# Shaping a helical minibinder against bacterial acylphosphatase

This site on bacterial acylphosphatase poses a problem of mixed chemistry. Aromatic and aliphatic side chains lie beside glycine-containing loops, with several arginines among them. A binder has to cover the oily surface while accommodating charges and backbone groups that would otherwise be surrounded by water.

Target sequence: MRSSKIRVHAVYRGRIQGVGFRFTAQRYANEIGVTGYVKNLWSGQVEIVAEGEREKVETFLEKIKNGLLSRYIDDVETHYSEYTGAFRDFHVRF

Starting minibinder, 83 residues: SIIEELKEKIKKLNKKFKKTNDRKEMRKLLKEIQKLMQKLIKEVDEEMEKERKEGGLSKKMEKTKKEVVELLKIFVYFLDLLQ

Folding the sequences together gives this model.
């Protein structure tokens, strides 16, 4: 069912650059089966865009929130939108 | 435990990496470190989930989380060296 797929844009704030956040996010994405990217921002924040089945996207975000690096995340801003199909994998973007 | 075994294997590989000047050997070591780091994070995530269901994370698990993050920082540093 096409409507079950979604897109999320999440911006993480905290002491999250240099602690393996991008590596961990990519690992979770590959295990769960979501596509998109993770990118360090000049502000010190980290941006994630993820697409896939709603349940998988939600599981992915929960893994990050409750995972190994949870104490390094001070805040996250999330925005959900329609699935675009723009990605074939989950990659680190520069 | 499997978590302790993985931590010790990674520490040994980190020592070898620091002593090696050959970039080809460094890349081989980093691939193995990456593989073990992935397993370690998976094992720790699973154990944290079990402890949360049992009433919260133990002091031992909180210490383990800190140790694993320190290993992650080293791994990221090694990746940057070979970029």
């Amino acid at each position: 069912m096409r409507s079950s797929k979604i897109r999320v844009h999440a911006v993480y704030r905290g002491r999250i650059q240099g602690v393996g956040f991008r590596f961990t996010a990519q690992r979770y994405a590959n295990e769960i089966g979501v596509t998109g990217y993770v990118k360090n921002l000049w502000s010190g924040q980290v941006e994630i865009v993820a697409e896939g089945e709603r349940e998988k996207v939600e599981t992915f975000l929960e893994k990050i929130k409750n995972g190994l690096l949870s104490r390094y995340i001070d805040d996250v801003e999330t925005h959900y939108s329609e699935y675009t199909g723009a990605f074939r994998d989950f990659h680190v973007r520069f | 435990s499997i978590i302790e075994e993985l931590k010790e294997k990674i520490k040994k590989l980190n020592k070898k990496f620091k002593k090696t000047n050959d970039r080809k050997e460094m890349r081989k070591l980093l691939k193995e470190i990456q593989k073990l780091m992935q397993k370690l994070i998976k094992e720790v995530d699973e154990e944290m989930e079990k402890e949360r269901k049992e009433g919260g994370l133990s002091k031992k698990m909180e210490k383990t989380k800190k140790e694993v993050v320190e290993l992650l920082k080293i791994f990221v540093y090694f990746l940057d060296l070979l970029q």

The binder meets the site with helices 2 and 3. Each mutant is made from the best design so far, called the template, and compared with it. All changes are in the binder, and residues belong to the binder unless identified as the target's. The structures and outcomes alike are predictions from a model, and none has been checked by experiment.

## 1. K66E and F75M

What happens when K66E and F75M are made together in helix 3?

Prediction: The modelled interface improves, and this mutant becomes the template. K66 holds a positive charge near the target's R71, whereas E66 removes that likely repulsion while only grazing the arginine. M75 rests against the target's F23, as F75 does, but with a more flexible side chain. Either change could supply the gain, and the pair cannot be separated here.

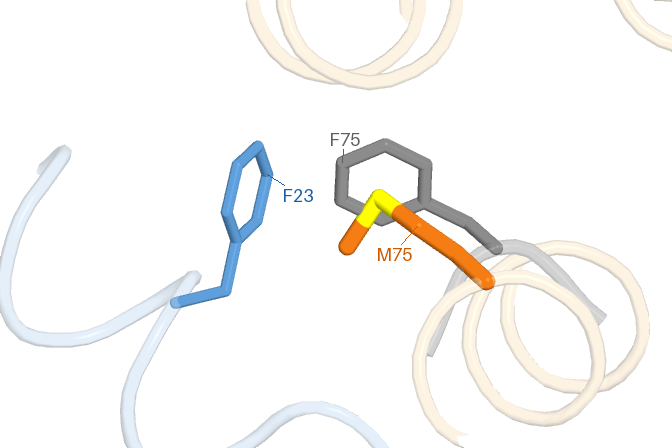
F75M beside the target's F23, with the old side chain in gray, the new one in orange and the target in blue. Here and below, any dashes link polar atoms that lie close in one sampled model; the discussion ignores those that don't recur across predictions.

## 2. E66L

How does the design respond to E66L in helix 3?

Prediction: It performs about the same in silico, so the template keeps E66. Leucine lies against the target's R71, which glutamate hardly reaches, yet the closer contact brings no clear gain. Since an uncharged side chain does as well, position 66 does not appear to need a negative charge.

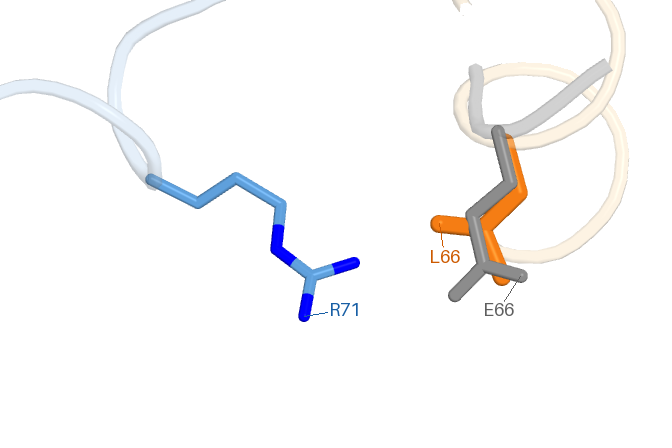
E66L next to the target's R71.

## 3. Q34D and L72R

What follows from pairing Q34D in helix 2 with L72R in helix 3?

Prediction: The modelled interface deteriorates sharply, and neither change is kept. In the template, Q34 and L72 both touch the target's F23, and L72 also meets its G20. The mutant cannot be placed reliably, so its contacts are unknown. Putting charges against a largely nonpolar patch is plausibly costly, because charged groups must shed water to sit there.

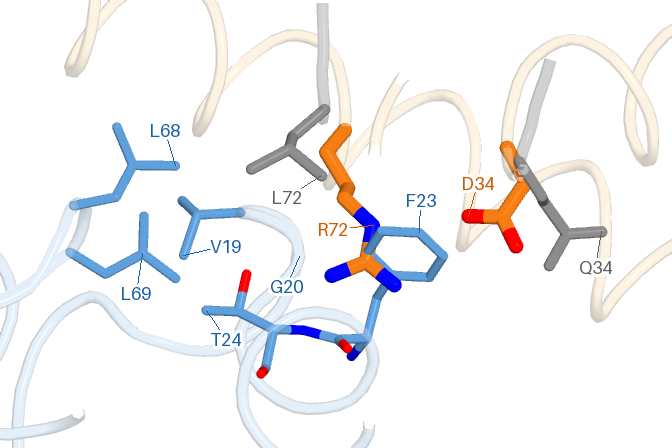
L72R and Q34D laid onto the template's pose, with the target's V19, G20, F23, T24, L68 and L69.

## 4. M37Y and E66Q

How do M37Y in helix 2 and E66Q in helix 3 fare together?

Prediction: This mutant underperforms by a wide margin in silico, and the template stands. Beforehand, M37 sits against the target's F23 and E66 just brushes its R71; afterwards, no dependable binding arrangement emerges. Position 66 accepts both glutamate and leucine, which makes M37Y the likelier cause, though it is not tested alone. A rigid ring may not fit where methionine can bend.

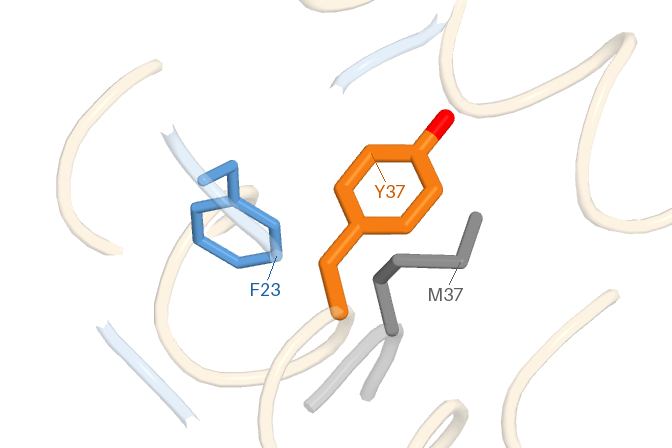
M37Y beside the target's F23.

## 5. K73S

What does K73S do in helix 3?

Prediction: The modelled interface deteriorates, so K73 stays. Lysine lies against the target's V19, while serine instead forms a hydrogen bond to the backbone of the target's G18. Much of a lysine side chain is hydrocarbon, and its cover over the valine seems to be worth more than the new polar contact.

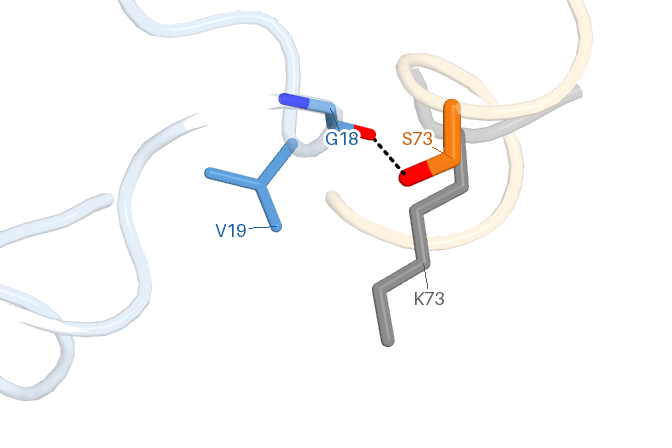
K73S with the target's G18 and V19.

## 6. E54R

What is the effect of reversing a charge in helix 2 with E54R?

Prediction: The modelled interface is essentially unchanged, and E54 remains. Neither glutamate nor arginine makes a lasting contact with the target, which probably explains why the sign of the charge matters so little.

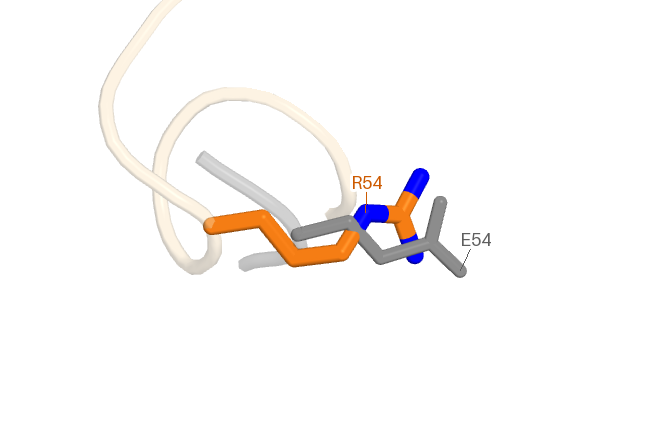
E54R, with no target residue close enough to be drawn.

## 7. K65I

How does K65I in helix 3 compare with the template?

Prediction: It strongly outperforms the template in silico and takes its place. K65 touches the target's L68, while I65 meets both that leucine and the target's R71. A branched hydrocarbon plausibly suits the leucine and the arginine's carbon chain without bringing another positive charge close.

Contacts also shift along helix 2. I41 gains the target's Y28, and D45 settles against the target's G67 and hydrogen-bonds to the backbone of its L68. Meanwhile, Q38 leaves the target's F23 and I41 leaves its R27. Part of the benefit may therefore come from a reseating of the binder.

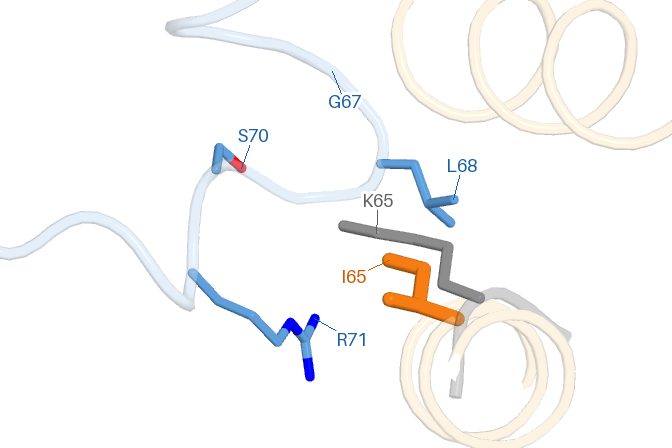
K65I among the target's G67, L68, S70 and R71.

## 8. L72F

What happens when L72F puts an aromatic ring into helix 3?

Prediction: The modelled interface deteriorates severely, and L72 is retained. Leucine fits against the target's F23, but with phenylalanine the binder has no trustworthy placement. Both side chains are hydrophobic, so the difference likely lies in size and shape: a broad, flat ring may be too much for this space.

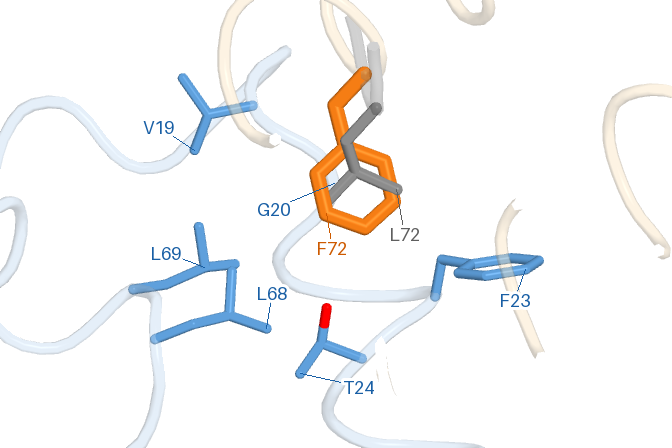
L72F with the target's V19, G20, F23, T24, L68 and L69.

## 9. R52N and L72N

What comes of combining R52N in helix 2 with L72N in helix 3?

Prediction: In silico, the pair greatly underperforms the template and is set aside. R52 touches the target's N66 and hydrogen-bonds to its backbone, while L72 contacts the target's F23. The mutant's position is too uncertain to assign contacts. Asparagine may be too short at 52 or too polar at 72, and both problems could apply.

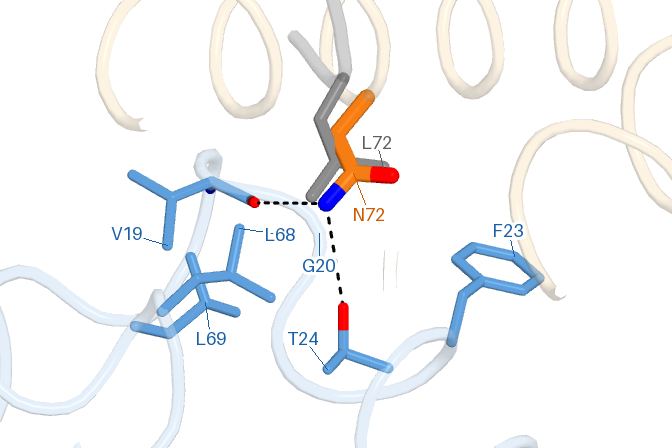
L72N with the target's V19, G20, F23, T24, L68 and L69.

## 10. R52K and L72F

How does the binder fare with R52K alongside L72F?

Prediction: A large deterioration of the modelled interface leaves the template as it is. R52 normally engages the target's N66 and L72 its F23, but this mutant yields no reliable complex. L72F alone already causes a large loss, so the result says little about whether lysine can replace arginine at 52.

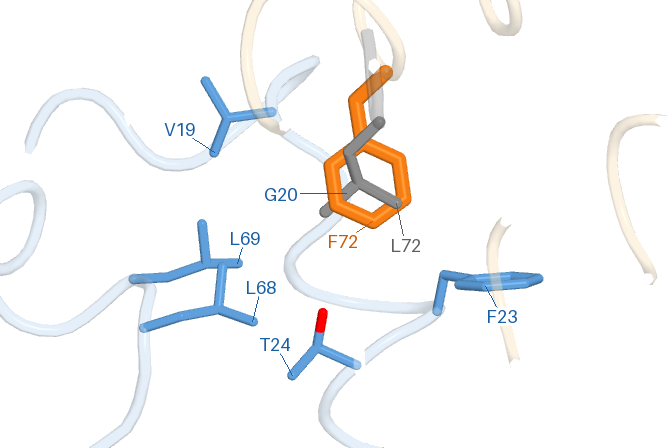
L72F near the target's V19, G20, F23, T24, L68 and L69.

## 11. K42H

What does K42H do in helix 2?

Prediction: Mutant and template come out roughly level in silico, and K42 stays. Lysine and histidine each only skim the target's E31, suggesting that this position contributes little in the present arrangement.

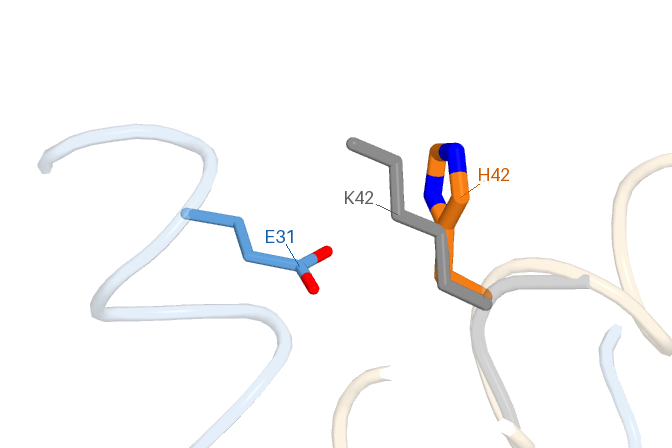
K42H beside the target's E31.

## 12. R52H and I65D

What is the joint effect of R52H in helix 2 and I65D in helix 3?

Prediction: The modelled interface deteriorates drastically, and both changes are dropped. In the template, R52 reaches the backbone of the target's N66, and I65 lies against its L68 and R71. The mutant has no well-defined placement. Aspartate might seem a natural partner for arginine, but it also replaces a useful hydrophobic side chain with a charge. Histidine's shorter reach at 52 could contribute as well.

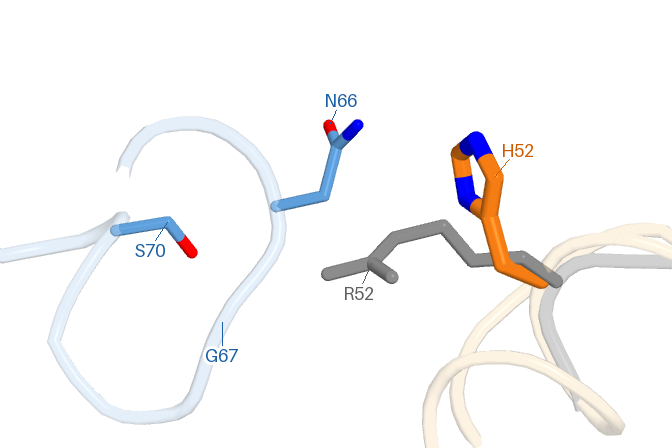
R52H laid onto the template's pose, with the target's N66, G67 and S70.

## 13. L72Y

How does the design respond to L72Y in helix 3?

Prediction: The mutant heavily underperforms in silico, so leucine remains. L72 contacts the target's F23, whereas the tyrosine mutant cannot be positioned with confidence. Its resemblance to the L72F result suggests that this spot lacks room for an aromatic ring, with or without a hydroxyl.

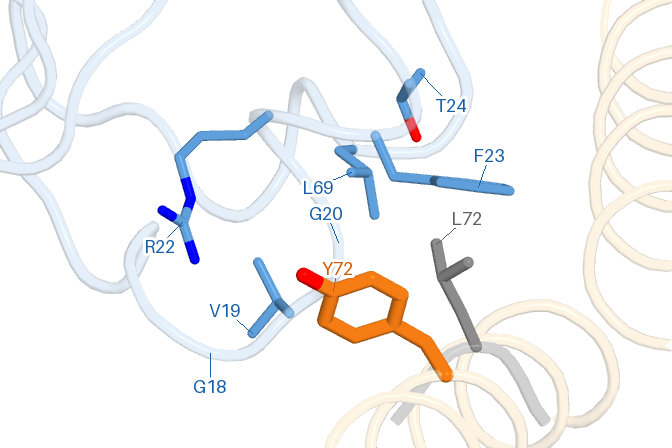
L72Y among the target's G18, V19, G20, R22, F23, T24 and L69.

## 14. V76H

What follows from V76H in helix 3?

Prediction: The modelled interface deteriorates, and the change is not carried forward. Valine makes only glancing contact with the target's G20. Histidine gains a hydrogen bond to the target's R22, but I65 loses the target's L68 and K73 loses its V19. Accommodating the larger side chain may disturb more than the new bond repays.

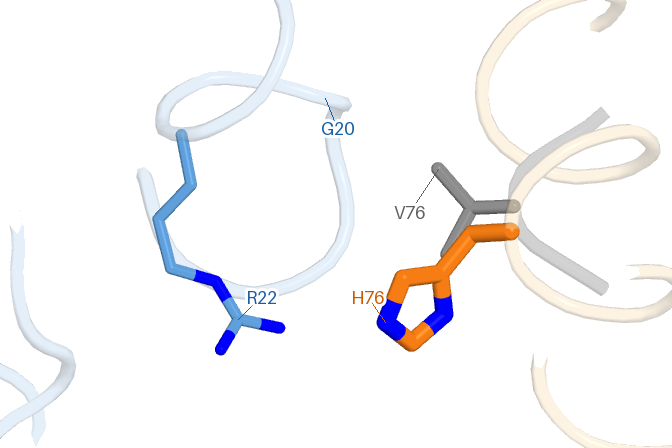
V76H with the target's G20 and R22.

## 15. Q38Y

How does Q38Y in helix 2 compare with the template?

Prediction: It roughly matches the template in silico, and Q38 is kept. Tyrosine preserves glutamine's contact with the target's R27 and also touches and hydrogen-bonds to its E31. K42 now meets that glutamate too, forming a salt bridge. These added contacts do not explain the level result, although competition from water can make polar interactions worth little.

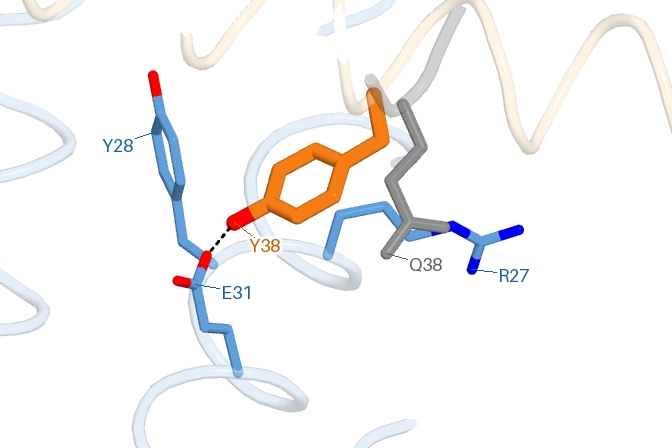
Q38Y beside the target's R27, Y28 and E31.

## 16. V76T

What is the effect of V76T in helix 3?

Prediction: The modelled interface improves, making this mutant the template. Valine grazes the target's G20, and threonine lightly brushes its G18, V19, G20 and R22. Such faint contacts do not clearly account for the gain. One possibility is that threonine offers a hydroxyl suited to a partly polar setting while keeping valine's compact shape, unlike histidine.

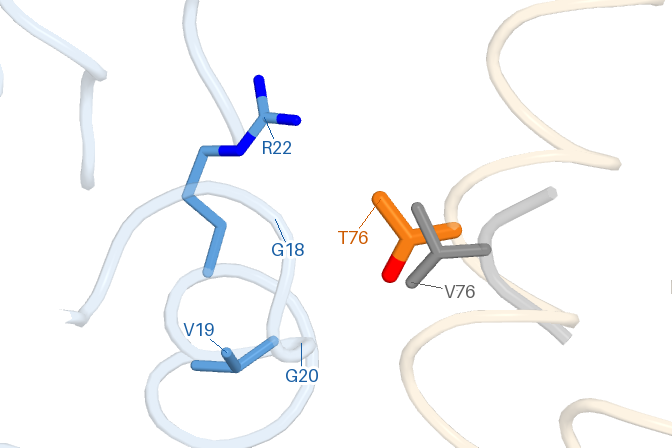
V76T with the target's G18, V19, G20 and R22.

## What this target wants from a binder

The best design overall is mutant 16, which carries K65I, K66E, F75M and V76T. It far outperforms the starting design in silico, and its interface is predicted with confidence.

Final sequence: SIIEELKEKIKKLNKKFKKTNDRKEMRKLLKEIQKLMQKLIKEVDEEMEKERKEGGLSKKMEKTIEEVVELLKIMTYFLDLLQ

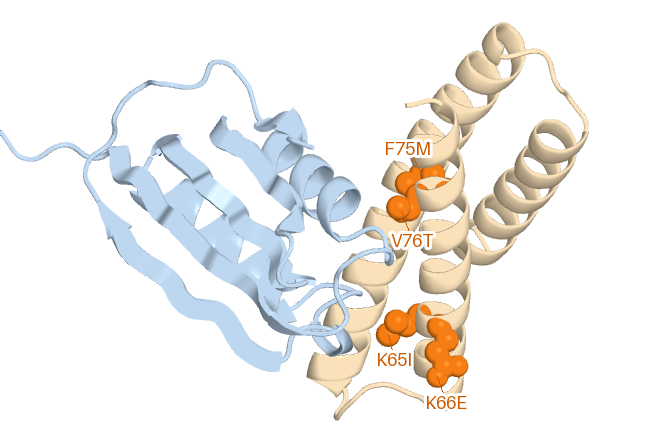
The whole final complex, with the target in pale blue, the binder in pale orange and the side chains that differ from the start as orange spheres.

The predictions favor a largely nonpolar binding face. In the final model, Q34, M37, I41 and M75 gather around the target's F23, while I41, V44, M48 and V68 cover its L68. V69 meets the target's V19 and Y72. Polar contacts complete the face: D45 hydrogen-bonds to the target's Y28 and L68 backbone, R52 hydrogen-bonds to its N66 backbone, and E62 forms a salt bridge with its R71. None of these binder positions is varied alone, so their individual importance remains an inference.

The single changes give firmer guidance. They favor isoleucine over lysine at 65, which finally rests against the target's R71, and leucine over aromatic rings at 72, which ends up against its G20. At 73, lysine's long chain beside the target's V19 is preferred to serine, and at 76, small, polar threonine is preferred to valine or histidine. Position 66 accepts glutamate or leucine, and positions 38, 42 and 54 tolerate the alternatives tried.

The predictions argue most clearly against aromatic bulk at 72. Paired changes also suggest avoiding tyrosine at 37, aspartate at 34 or 65, and polar or charged side chains at 72. An extra hydrogen bond does not by itself improve the modelled interface, particularly when it comes at the expense of nonpolar contact.